Nanobody design against a Hymenobacter DUF6984 family protein

The target is a DUF6984 family protein from Hymenobacter, possibly a single domain of it: MSRPLTAKEHFLVTLLLTGTAYADQLLPCLSEQRVTEMGDGSMGSVQFYPPSVNAERRFGDAVAEVWLKDEDGMSVLVTLLVDQHGQLHELDVWKVDFSPTVNLQIPSCN

The starting nanobody, numbered sequentially along its chain, is: QVQLVETGGGLVQPGGSLRLSCTASGFIFSKFRMTWYRQAPGKQRELVAVILADGSFANYTDSVRGRFTISRDNTKNMVYLQMNSLKPEDTAVYYCNVRYFDSWGQGTQVTVSS

The predicted pose of the binder on its target:
Amino acid sequence: MSRPLTAKEHFLVTLLLTGTAYADQLLPCLSEQRVTEMGDGSMGSVQFYPPSVNAERRFGDAVAEVWLKDEDGMSVLVTLLVDQHGQLHELDVWKVDFSPTVNLQIPSCN
Amino acid sequence: QVQLVETGGGLVQPGGSLRLSCTASGFIFSKFRMTWYRQAPGKQRELVAVILADGSFANYTDSVRGRFTISRDNTKNMVYLQMNSLKPEDTAVYYCNVRYFDSWGQGTQVTVSS
């Protein structure tokens, strides 16, 4: 079931888009975006809706990434991806020990 | 089109070593982190190791830490898995993968027989 971006997700996508070639097109559309949670072991990855079905939307490019810290001190790499049409595709959240994310520390939300 | 070809598997005695190789094509290899997975019969595919795009950082699932080493050569579009001190529980088909493309090779069989 899809849902809107959370405040943390909205902030992260904004952070990752800023200064990139995708910012002007994608930043104004963030409040309309919906996501589904991925089965990534509760690290926090989400796929932008609609999901790829029968290869209609597929990976296009990795836009930007940022290193953050989880509450437990572990490093987390967050990567923003667009599809083949330059539209938001995935927010990939990878915690380096593969454990669930407890509370990802966001610079302006700490 | 993304292609991933795994080689280097085989039959080995416990305590032995193998080096797996993966040749990647169809995408800009140096832009993406690469992952090794494995799947034993009747089990879910599990993560083994991951390496960042530039090779500056790697990590491992606990069951292989200290025994397996992932590495990459961005000039050859290759990722490797050096497996030392192999155990029967390491028996599986091993796959390399780049997450975002949802593409898998045939894998390479590793069998550790006692």

None of these binders has been made or tested, so every structure and binding effect here is a prediction.

Round 1 applies F32→V + L52→T + Y100→W to the starting nanobody. F32 in CDR1 lies against target F59, and L52 in CDR2 against target W67 and W94. Y100 in CDR3 contacts target F59, L81, E90 and D92, with a hydrogen bond to D92. Predicted binding is improved, and this variant becomes the reference. V32 still reaches target F59, while T52 keeps only W94. W100 retains the hydrogen bond and trades target E90 for A62 and T79. The larger ring may cover more of the target's strands, but with three swaps at once, none can be given the credit.

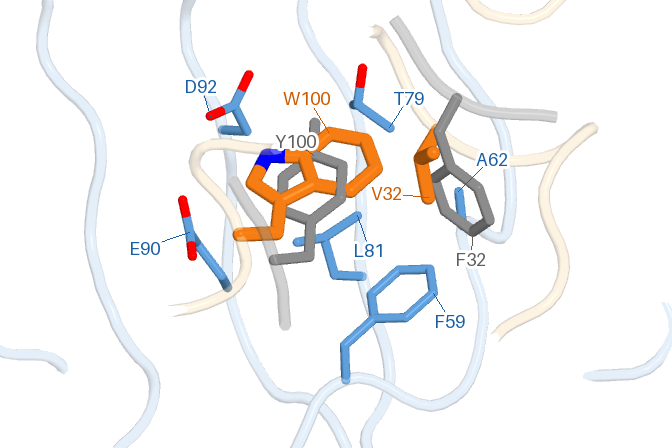
Y100→W and F32→V near target F59, A62, T79, L81, E90 and D92, with old side chains in gray, new ones in orange and target residues in blue. Here and below, any dashes link polar atoms that lie close in one sampled model; some don't hold up in repeat predictions, and the text doesn't count them.

Round 2 tries F101→H, at a CDR3 position whose ring rests on target F59. Predicted affinity decreases. H101 makes no lasting contact, and its neighbor W100 loses target A62, T79 and the hydrogen bond to D92. New contacts from R99 to target D40 and from W100 to target E90 do not make up for this. The smaller, more polar histidine is probably a poorer partner for target F59, and it seems to unsettle the adjacent residue too.

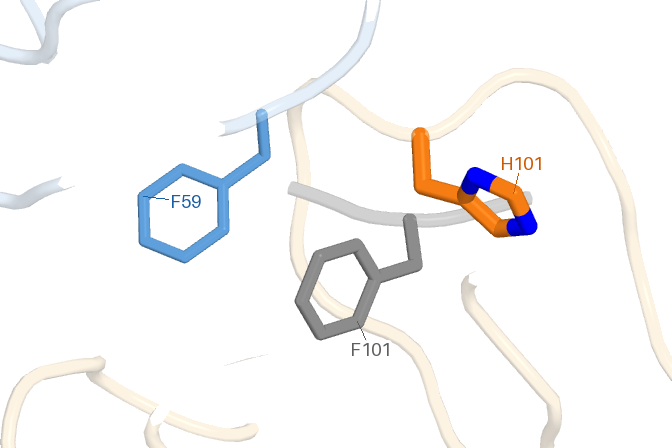
F101→H beside target F59.

Round 3 combines R33→N + V50→I + F101→G. R33 in CDR1 forms a salt bridge with target D92 and lies against W94. V50 in CDR2 also touches target W94, and F101 touches target F59. The result is a large predicted loss, and the complex cannot be modelled reliably enough to read new contacts. Removing a positive charge and an aromatic ring could each be costly, as could crowding position 50, but their effects cannot be separated.

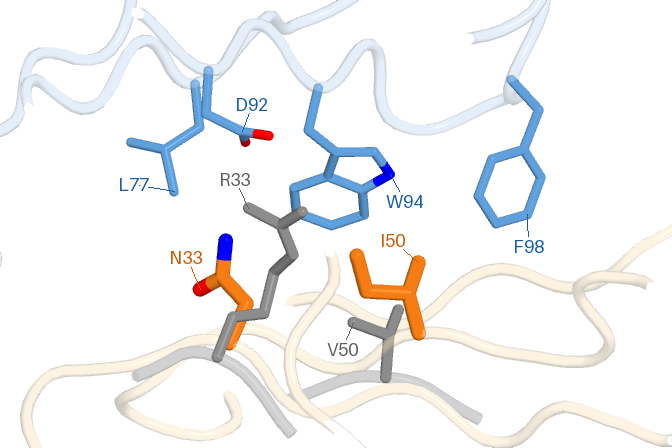
R33→N and V50→I, with target L77, D92, W94 and F98.

Round 4 is W100→D. The tryptophan spans target F59, A62, T79, L81 and D92 and hydrogen-bonds to the last of these. Predicted binding is sharply reduced. D100 has no stable partner and the nanobody shifts, picking up contacts from F27 to target F59 and from R99 to target S45. Aspartate likely fails in two ways: it is too small and polar to cover the hydrophobic patch, and it brings negative charge near target E90 and D92.

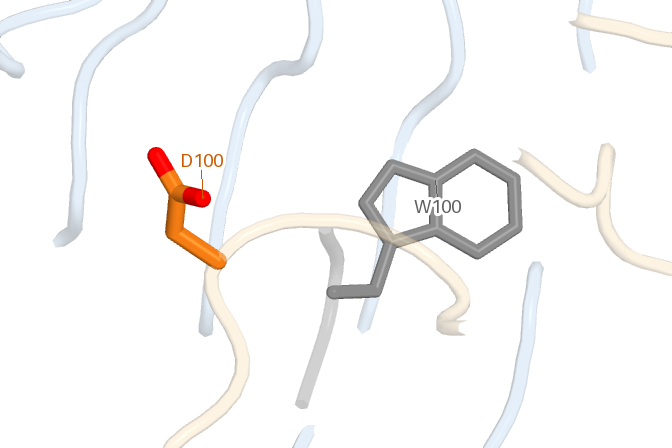
W100→D, with the old binder laid onto the new pose and no target residue close enough to draw.

Round 5 makes the swap T52→S, removing a methyl group from a residue that leans on target W94. Predicted affinity goes down. S52 no longer holds a contact, although R99 gains target M38 and a hydrogen bond to S45. Since serine keeps the hydroxyl, the methyl is probably what lets threonine pack against the tryptophan.

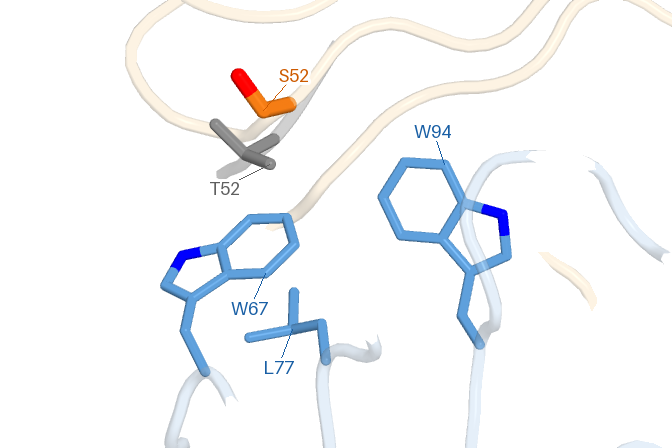
T52→S near target W67, L77 and W94.

Round 6 returns to the same threonine and its contact with target W94, this time with T52→A. This is also a predicted loss. A52 only grazes target W67, and V32 loses target F59, while R99 gains target M38. Taken with the serine result, this suggests that position 52 needs enough bulk to reach target W94, whether or not it carries a hydroxyl.

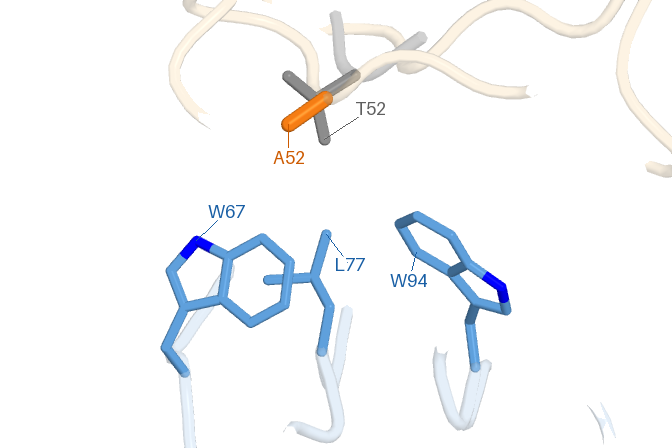
T52→A near target W67, L77 and W94.

Round 7 brings R33→S + V50→A + F57→T. All three original residues touch target W94. R33 also pairs with target D92, and F57 in CDR2 reaches target W67 and V96. Predicted affinity decreases steeply, and the nanobody adopts a different pose. S33 hydrogen-bonds to target E65 and W67, A50 sits against W67, and T57 has no persistent contact. Shrinking three side chains around target W94 plausibly dismantles the pocket that holds it, and hydrogen bonds in another pose are no substitute.

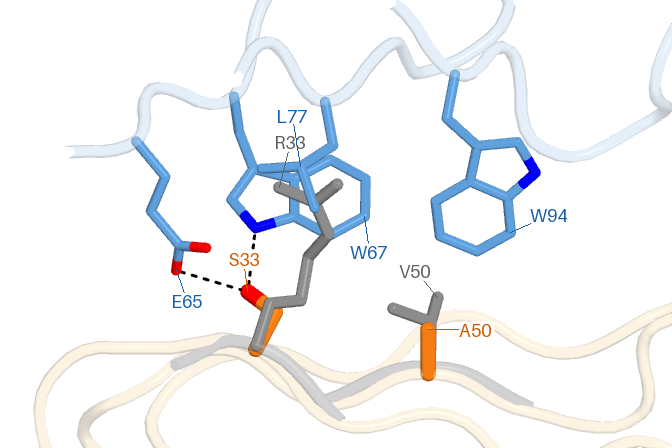
R33→S and V50→A with target E65, W67, L77 and W94, the old binder laid onto the new pose.

Round 8 tests K31→N + R99→K + W100→Y. K31 in CDR1 has a salt bridge to target D61, R99 in CDR3 has salt bridges to target E90 and D92, and W100 covers the patch around target F59 and L81. The outcome is a predicted gain, so all three swaps pass into the new reference. N31 now meets target D61 with a hydrogen bond. K99 keeps both salt bridges and adds a hydrogen bond to target S45, while Y100 recovers its original contacts, including the hydrogen bond to D92. Lysine may fit this polar site better, but no swap is isolated. What does emerge is that tryptophan is not required at position 100.

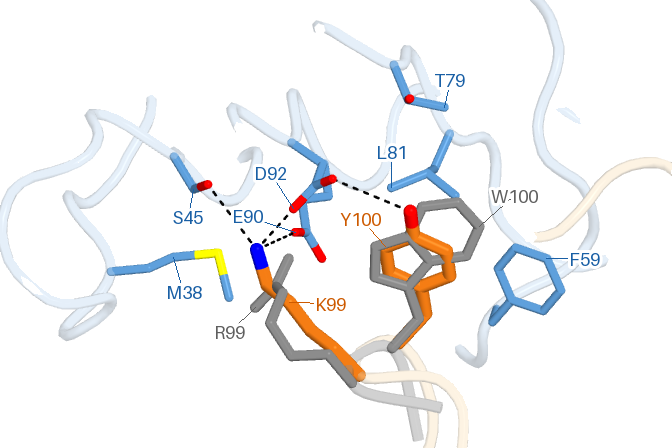
W100→Y and R99→K among target M38, S45, F59, T79, L81, E90 and D92.

Round 9 changes only F57→N, replacing the ring that bridges target W67, W94 and V96. A large predicted loss follows. N57 keeps W67 alone, and a new contact between binder N59 and target V96 does not compensate. A short polar amide presumably cannot cover two tryptophans and a valine as a phenyl ring does.

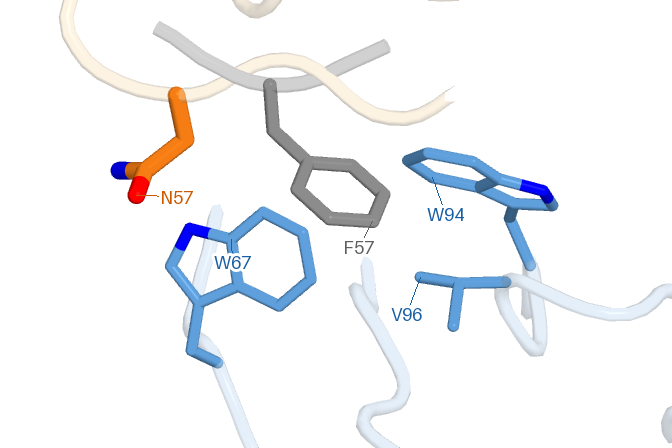
F57→N facing target W67, W94 and V96.

Round 10 groups I28→T + N31→R + F101→L. I28 in CDR1 just brushes target D61, N31 hydrogen-bonds to it, and F101 lies on target F59. Predicted binding is reduced. T28 remains marginal, R31 forms a salt bridge with target D61, and L101 still touches target F59. The contacts offer no clear explanation, and they show that adding a salt bridge does not guarantee a better design.

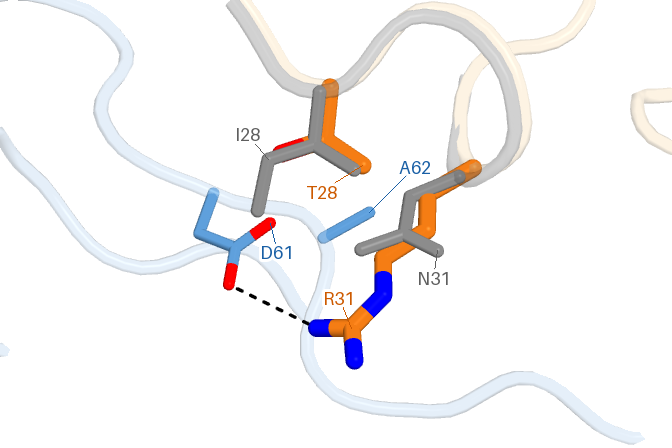
N31→R and I28→T beside target D61 and A62.

Round 11 takes I28→T on its own, at that glancing contact with target D61. Predicted binding is essentially unchanged, and the reference keeps its isoleucine. Threonine touches the target just as lightly, so this position probably contributes little. The previous round's loss therefore more likely comes from R31, L101 or both.

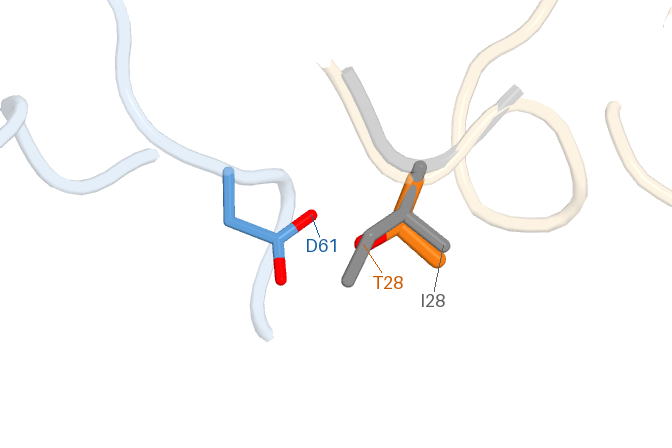
I28→T near target D61.

Round 12 is N31→Y, at the asparagine that hydrogen-bonds to target D61. Predicted affinity falls by a wide margin. Y31 lies against the aspartate without making the hydrogen bond. A bulky ring probably covers part of the carboxylate without satisfying it, whereas lysine, arginine and asparagine each give it a polar partner.

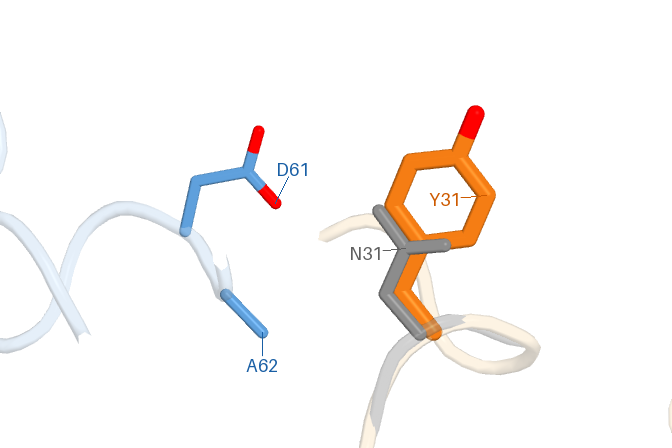
N31→Y beside target D61 and A62.

Round 13 introduces F27→Y + F57→Y + Y100→E. In the reference, F27 in CDR1 touches target F59, F57 covers target W67, W94 and V96, and Y100 contacts target F59, L81, E90 and D92. Predicted binding is greatly reduced, with no dependable model of the complex. Glutamate is the natural suspect, given how aspartate fares at the same position, but the two added hydroxyls are not tested separately.

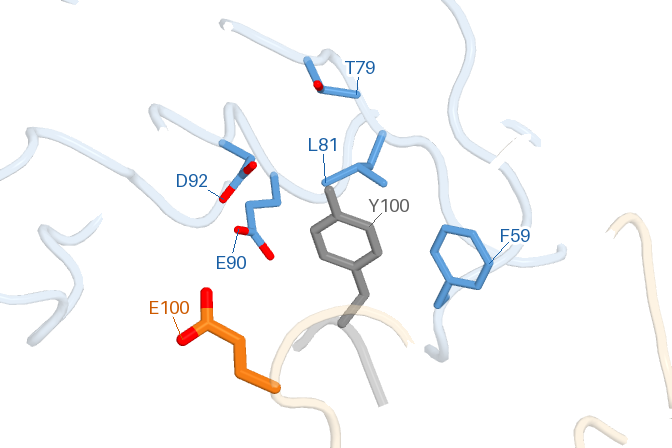
Y100→E with target F59, T79, L81, E90 and D92, the variant laid onto the earlier design's pose.

Round 14 tries A53→Q, at a CDR2 position with no consistent target contact. The predicted loss is large, and the binder's placement becomes too uncertain to interpret. There is no lost contact to explain it. Glutamine may not fit the available space or may disturb the loop, so a residue that makes no contact is not necessarily free to change.

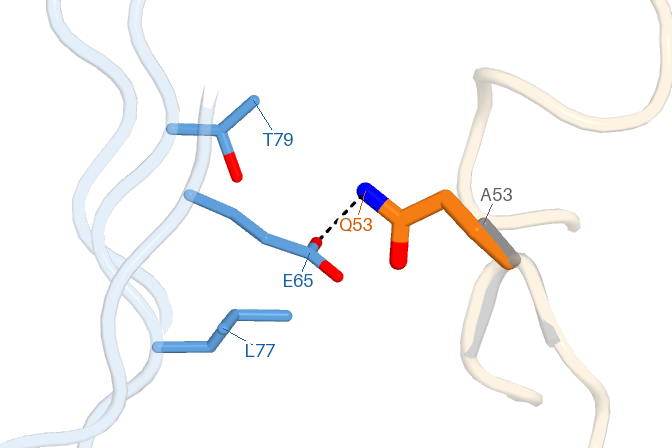
A53→Q near target E65, L77 and T79.

Round 15 swaps N59→Y in the binder's CDR2, where the asparagine hydrogen-bonds to the backbone of target V96. Predicted affinity increases, and this variant takes over as the reference. Y59 gives up the hydrogen bond and settles against target D97 and F98. The broad ring likely gains more by covering this loop than the amide did from a single polar contact.

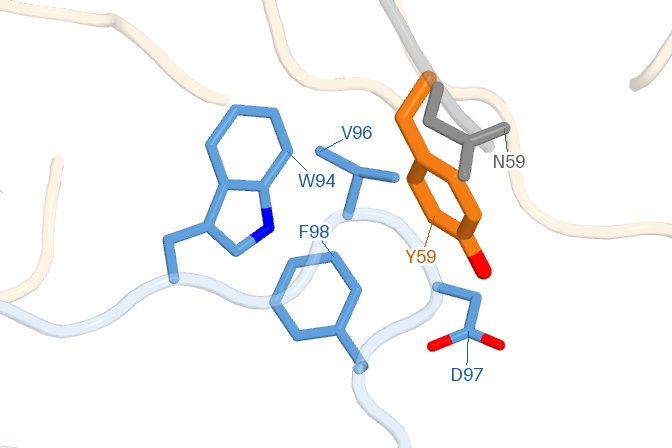
Binder N59→Y alongside target W94, V96, D97 and F98.

Round 16 follows with Y59→F, removing the hydroxyl from the binder ring that rests on target D97 and F98. Predicted binding is reduced. The phenylalanine contacts target V96 and D97 but no longer F98. Elsewhere, binder F27 loses target F59 and K99 loses its hydrogen bond to target S45. The tyrosine hydroxyl has no modelled hydrogen bond to the target, so it may help by positioning the ring, though that is uncertain.

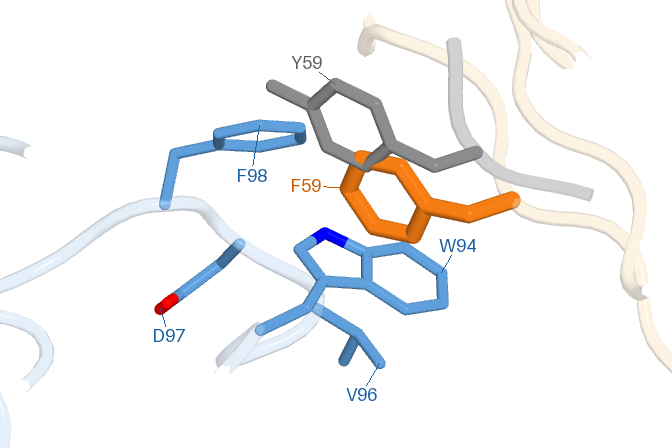
Binder Y59→F alongside target W94, V96, D97 and F98.

The best design overall is the reference from round 15, which carries K31→N + F32→V + L52→T + N59→Y + R99→K and has its original Y100 back. Its interface is confidently modelled, and its predicted binding is much improved over the start.

Its sequence is: QVQLVETGGGLVQPGGSLRLSCTASGFIFSNVRMTWYRQAPGKQRELVAVITADGSFAYYTDSVRGRFTISRDNTKNMVYLQMNSLKPEDTAVYYCNVKYFDSWGQGTQVTVSS

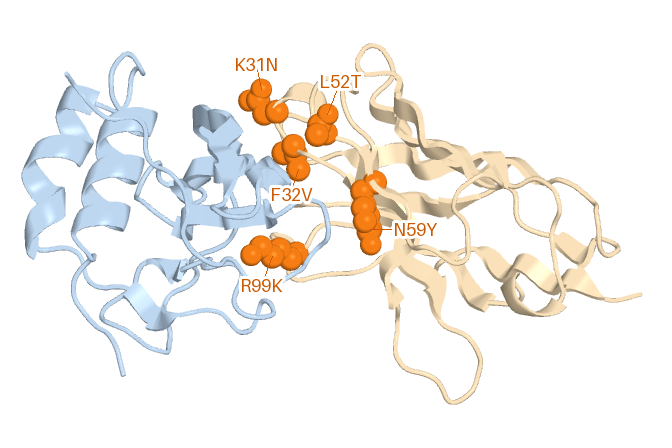
The whole final complex, with the target in pale blue, the binder in pale orange and side chains that differ from the start as orange spheres.

For this target, the predictions favor hydrophobic cover on two patches, with positive charge at the acidic residues E90 and D92. On one patch, binder F27, V32, Y100 and F101 gather around target F59. Position 100 does best with a large aromatic that can also hydrogen-bond to target D92, and phenylalanine is the best-supported choice at 101. On the other patch, binder F57 and T52 cover target W67 and W94, while L47, V50 and Y59 meet target F98. At binder position 59, tyrosine is preferred to both asparagine and phenylalanine.

Binder R33 and K99 supply the charge, although neither is tested alone, and N31 gives target D61 a compact hydrogen-bonding partner. The predictions argue against an acid at 100, tyrosine at 31, serine or alanine at 52, a small polar residue at 57, histidine at 101, and enlarging the alanine at 53 to glutamine.